Mutating a nanobody against the UPF0250 protein CUN60_10795

The target was the UPF0250 protein CUN60_10795 from Pseudomonadota. Every structure and binding outcome described here is a computational estimate, and none has been measured.

Target sequence: MSENSKMEELLQFPCSFAIKIMGFNHPELIAEVSAIIIKHTEGFNHEKDLQYKLSRAGNYLSITANINATSKAQLDSIYLALNSHPLVKITL

Starting nanobody: QVQLVESGGGLVQAGGSLRLSCTASGYTFIFDAMAWYRQAPGKERELVAAINRYGFPRYADSVKGRFTISRDNTKNTVSLQMDSLKPEDTAVYYCNAMNDTSSDDFVPEFWGQGTQVTVSS

The predicted pose of the binder on its target:
């Protein structure tokens, strides 16, 4: 299956969606990621909807942010911002 | 065992195009992210482009607008279309794949052996 077909199968909006990120271990990473998500999402509460784990070497954080995705345009905006942020190494 | 095999490198004149391809074998699940890195002589390896399993890409500033990353999850293939090539793009290009499941302590990262891209004036 192409990635376009798989995206369409997964993204019948609205839907629960997990945004997964590997970021550099920096004191502002969680706040910066949360701010991006809050800007594009109603009802996001980072204390409930965001989990993270430090890598064993301590260089990275693995972040999972659970959102209610309402449109492809919303996800496009979130990923564009995340993929442009210097503290984000890669989105998963 | 997981193997990443790159193809599509070569010699091209400035302004030309190349398409790199990388296929993963020995892995039955979809990688969370696939990427292209490059390393020129005397320089550190740098990220060129990455794409997650949903198709959202990230690009180095030096290649934005000229390179396009794409993936085919049914074939475990990632591709890099490189247009408007410059001599500064000359490097060994490496395919990379990773999964987040190693948040327990390691992302298994897998690397290809690399393919040479040479852009002449």

Residues are numbered sequentially along each chain rather than by an antibody scheme, and those not marked as the target's belong to the nanobody.

In the starting design, CDR2 lay against the target's helices and C-terminal end. F56 rested on target M7, L75, D76 and Y79, N52 hydrogen-bonded to target T91 and L92, and R58 reached the backbone around target N83. CDR3 covered the target's strands, where D100, D104 and D105 formed salt bridges with target K20, K53 and R56, respectively. Each round mutated the working design, the best so far, and was judged against it.

Round 1. N52Q/F106N changed a CDR2 asparagine bonded to target T91 and L92, and a CDR3 phenylalanine with no steady contact. The pair gave a poorer predicted binder. Q52 kept the L92 backbone bond and reached target Y79 but lost the bond to T91, while N106 found no partner. Glutamine may be too long here, although the two mutations were not separated.

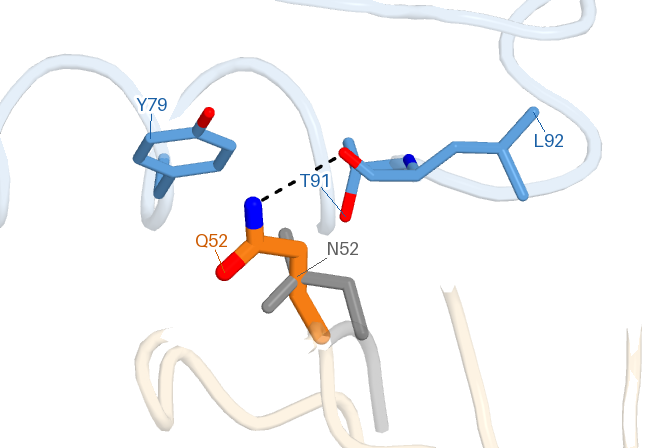
N52Q with target Y79, T91 and L92; close-ups show the old side chain in gray, the new in orange and target residues in blue. Only one of the repeated predictions is pictured each time, with dashes for its possible hydrogen bonds; only those that persist from model to model count as bonds in the text.

Round 2. R58S shortened the CDR2 arginine that hydrogen-bonded to the backbone of target N83, H85 and V88. The result was a poorer predicted binder. Serine still touched N83 but made none of those bonds, and N52 let go of target T91. Reaching this stretch of backbone probably takes a long hydrogen-bond donor.

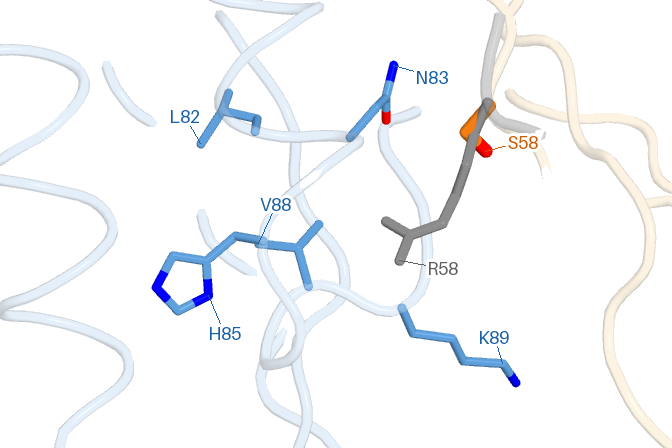
R58S with target N83, H85, V88 and K89.

Round 3. N52Q/G55K again lengthened the residue bonded to target T91 and L92, and replaced a CDR2 glycine that grazed target E3. This was a far poorer predicted binder. The model could not place it with confidence, so contacts offer no explanation. Glycine permits turns that other residues strain to make, and losing it may have compounded any cost of Q52.

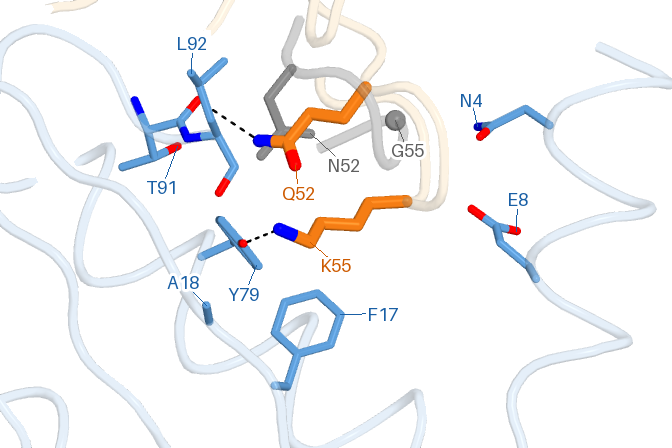
N52Q/G55K with target N4, F17, Y79, T91 and L92.

Round 4. F106E put an acid in place of the CDR3 phenylalanine that lacked a steady contact. It made a better predicted binder and became the working design. E106 only brushed target R56 and A57, while F56 gained contact with target N4 and framework N73 bonded to target E3. Removing an unused hydrophobic ring may have helped, but the slight local contacts do not establish why.

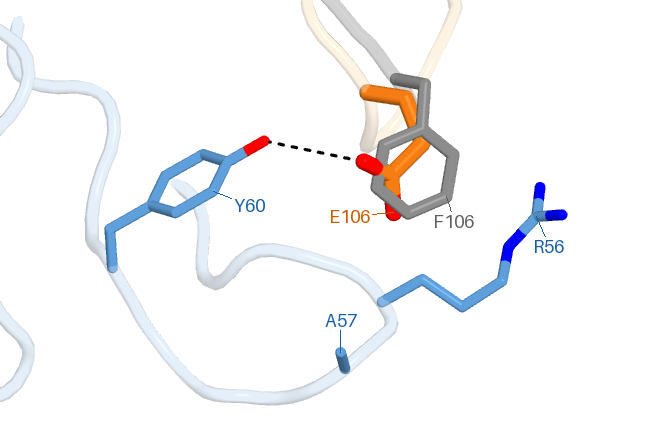
F106E with target R56, A57 and Y60.

Round 5. S102D/D105L altered CDR3, where S102 skimmed target K53 and D105 lay against target S55 and R56, bonding to the R56 backbone. A poorer predicted binder resulted. D102 bonded to K53 through its own backbone, but L105 kept only a faint touch on R56, and N73 lost target E3. The lost bonds may explain the decline, though neither mutation can be singled out.

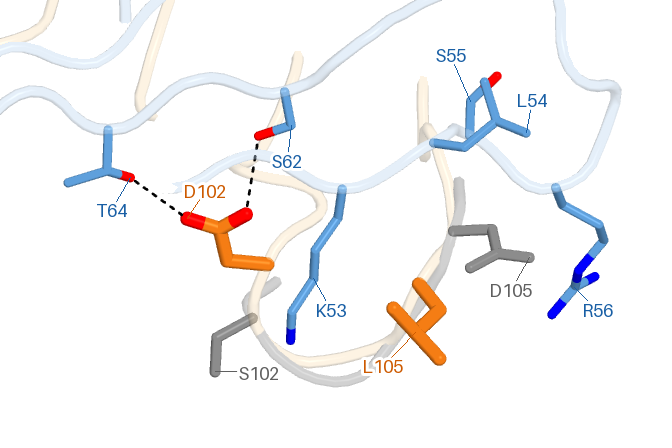
S102D/D105L with target K53, S55 and R56.

Round 6. R58K/V107F exchanged the arginine bonded to the backbone of target N83, H85 and V88, and a CDR3 valine resting on target M22. Together they gave a better predicted binder, and both were carried forward. K58 stayed against N83 and bonded to the backbone of target V88 and K89, while F107 spread across target M22, S55 and S62. Lysine preserved a long, positive donor and the ring covered more surface, so either could have contributed.

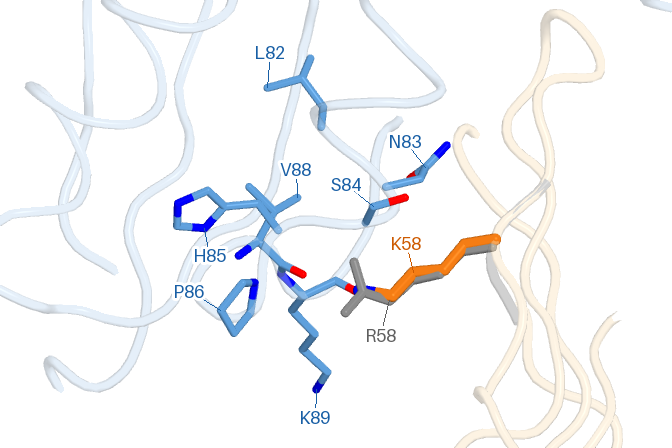
R58K with target N83, H85, V88 and K89.

Round 7. K58Y/F107I replaced both new residues, the lysine bonded to target V88 and K89 and the ring on target M22, S55 and S62. The design became a far poorer predicted binder. Y58 touched N83 without bonding to the backbone, and I107 kept M22 but shifted toward target Y60 and K89. N52 and P57 also lost hydrogen bonds, and a new salt bridge from E109 to target K89 did not compensate. The loss at 58 echoed round 2, but I107 may share the responsibility.

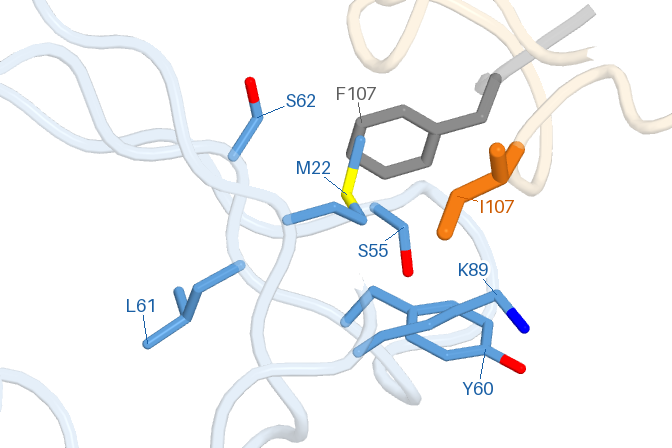
F107I with target M22, S55, Y60, S62 and K89.

Round 8. P57Q removed a CDR2 proline whose backbone bonded to target N83. It proved a poorer predicted binder. Q57 retained that bond, but Y54 lost a backbone bond to target N4 and N73 lost its bonds to target E3. Proline's rigid ring probably helped hold the loop in shape for its neighbors.

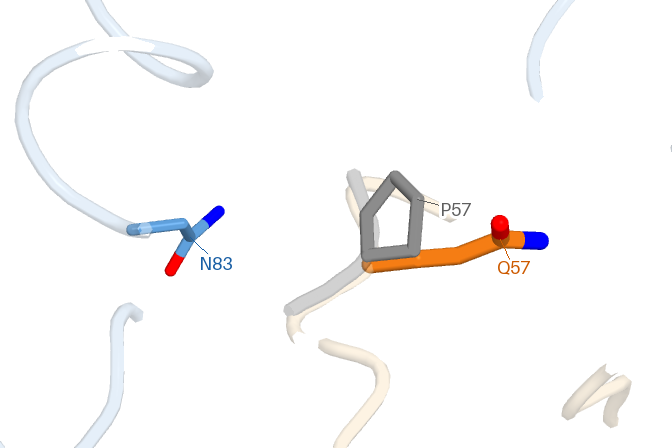
P57Q with target N83.

Round 9. D32N/F56W neutralized a CDR1 aspartate resting on target L92 and enlarged the ring on target M7, L75, D76 and Y79. The variant was about as good a predicted binder as the working design and was not kept. N32 stayed on L92, while W56 added contact with target F17 and a hydrogen bond to D76. The site apparently had room for a larger ring, though the extra contacts brought no net gain in this pairing.

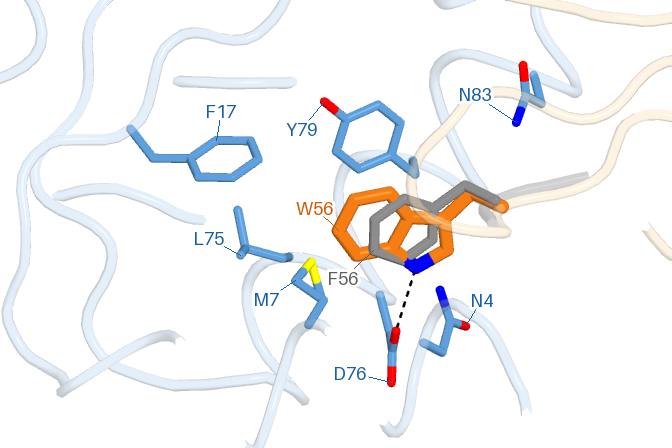
F56W with target M7, F17, L75, D76 and Y79.

Round 10. F56I put a branched aliphatic residue in place of the same ring on target M7, L75, D76 and Y79. Out came a far poorer predicted binder. Isoleucine reached only M7 and Y79, and bonds from Y54 and N73 to the target's N-terminal helix were lost. Hydrophobicity alone seemed insufficient without a ring's length and flat face.

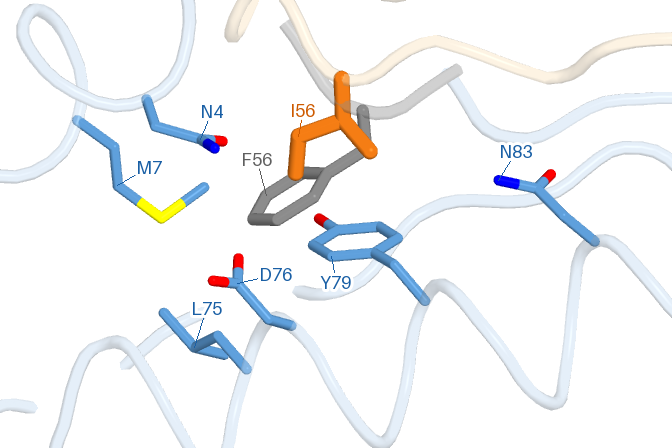
F56I with target M7, L75, D76 and Y79.

Round 11. F56Y added a hydroxyl to the phenylalanine lying on target M7, L75, D76 and Y79. This yielded a better predicted binder, which became the working design. Y56 kept those contacts, also lay against target N4 and hydrogen-bonded to D76. Tyrosine probably combined a well-fitting ring with a useful donor. Tryptophan had also bonded to D76 without a gain, so either shape mattered too or D32N had masked a benefit.

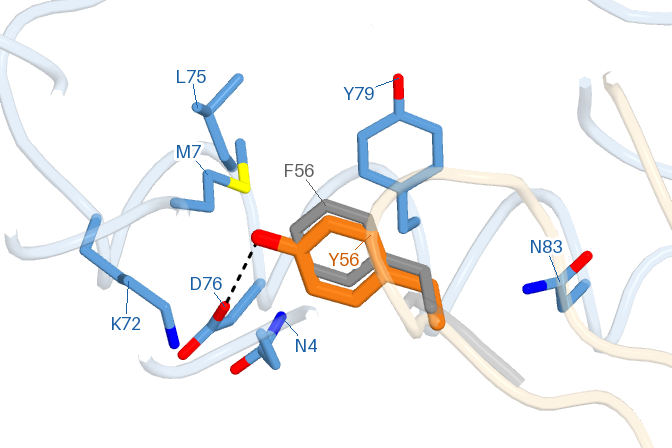
F56Y with target N4, M7, L75, D76 and Y79.

Round 12. Y56R substituted a flexible, positive side chain for the tyrosine lodged among the target's helices and bonded to target D76. The mutant was a far poorer predicted binder. The nanobody shifted on the target, leaving the new arginine only glancing contacts with target N4, S5, Y79, I90 and T91. Although arginine could in principle pair with D76, this largely hydrophobic site seemed to need an aromatic ring.

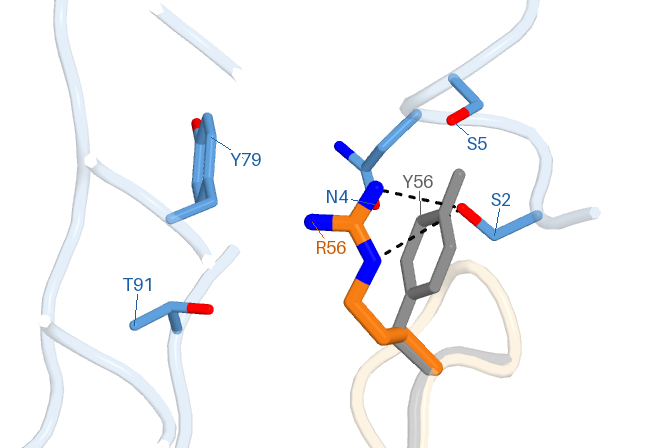
Y56R with target N4, S5, Y79 and T91, the old binder superimposed on the new pose.

Round 13. E106Q took the charge off the glutamate, which by now rested on target R56. The design was neither a better nor a poorer predicted binder, and E106 stayed. Q106 lay against target K53 instead, suggesting that negative charge was not essential here.

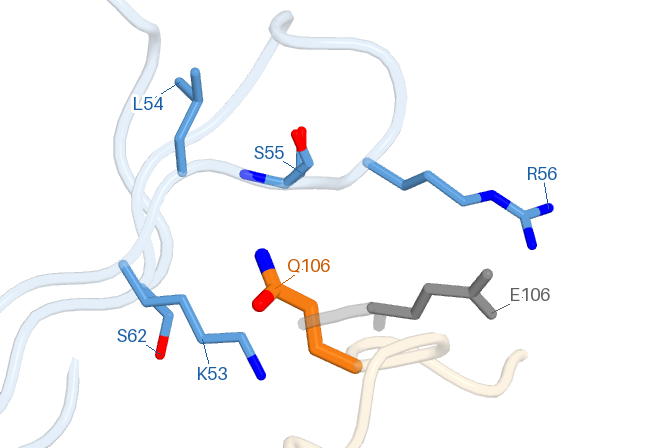
E106Q with target K53, S55 and R56.

Round 14. D105F/F107H replaced an aspartate now only grazing target R56 and the phenylalanine on target M22, S55 and S62. As a predicted binder it was roughly level with the working design, so neither mutation was adopted. F105 settled on target K53 and S55, while H107 gave up M22 and S55 but hydrogen-bonded to S62. This part of CDR3 may accept several arrangements, or a gain and a loss may have canceled.

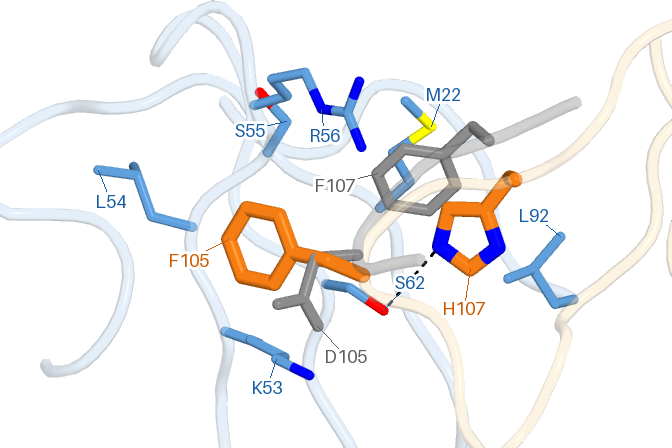
D105F/F107H with target M22, K53, S55, R56 and S62.

Round 15. Y54S removed a CDR2 ring that lay on target M7 and F17, from a residue whose backbone bonded to target N4. That left a poorer predicted binder. Serine kept part of the bonding to N4 but reached neither hydrophobic residue, so the ring's packing was the likely loss.

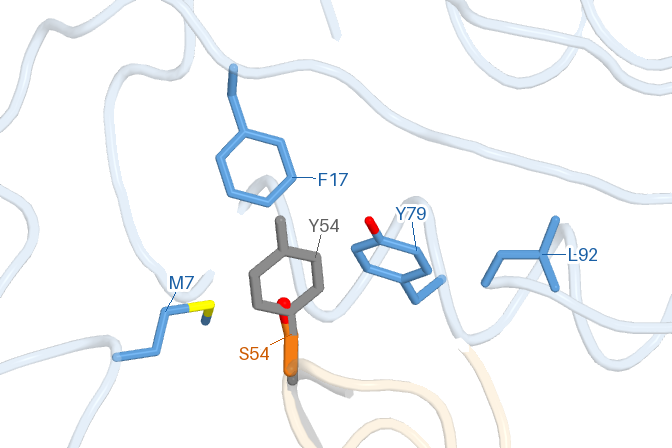
Y54S with target M7, F17 and Y79.

Round 16. E106G deleted the side chain resting on target R56. The outcome was an essentially unchanged predicted binder, and the working design stood. G106 made no steady contact, while D105 formed a salt bridge with R56. Since glutamine and glycine both served, the gain in round 4 may have come mainly from losing phenylalanine.

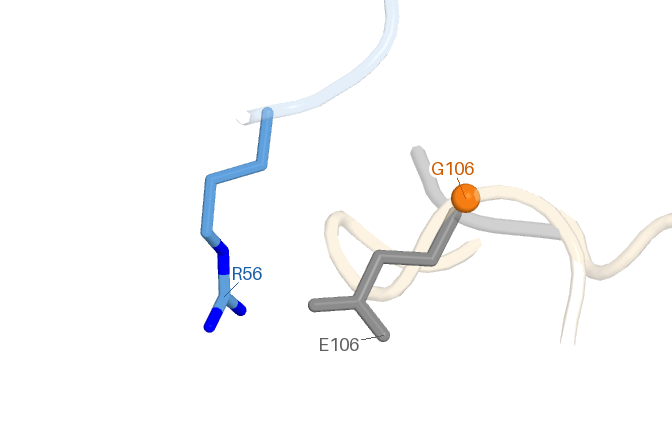
E106G with target R56.

The best design overall was the one from round 11, carrying F56Y/R58K/F106E/V107F. It was a far better predicted binder than the start, with a confidently modeled interface.

Final nanobody: QVQLVESGGGLVQAGGSLRLSCTASGYTFIFDAMAWYRQAPGKERELVAAINRYGYPKYADSVKGRFTISRDNTKNTVSLQMDSLKPEDTAVYYCNAMNDTSSDDEFPEFWGQGTQVTVSS

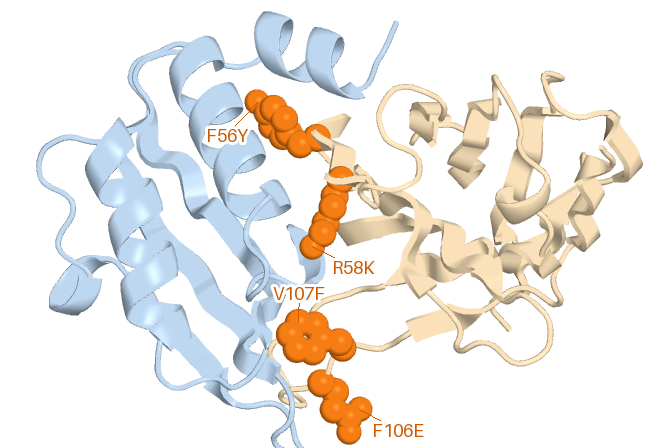
The final complex, with the target in pale blue, the nanobody in pale orange and side chains that differ from the start as orange spheres.

The predictions favored an interface carried chiefly by CDR2. Position 56 needed an aromatic ring against target M7, L75, D76 and Y79, with tyrosine doing best and isoleucine and arginine doing very badly. They also favored a ring at 54 over target M7 and F17, proline at 57, and a long, positive donor at 58 for the backbone around target V88. N52 and G55 were best left alone, though they were only changed in pairs.

CDR3 appeared more forgiving. Glutamate, glutamine or glycine suited 106, and phenylalanine at 107 covered target M22, S55 and S62, though its benefit was never isolated. M98 on target I90 and D100 on target K20 remained in the interface but were never tested. Above all, the predictions argued against stripping CDR2 of its rings, its proline or its reach to the target's backbone.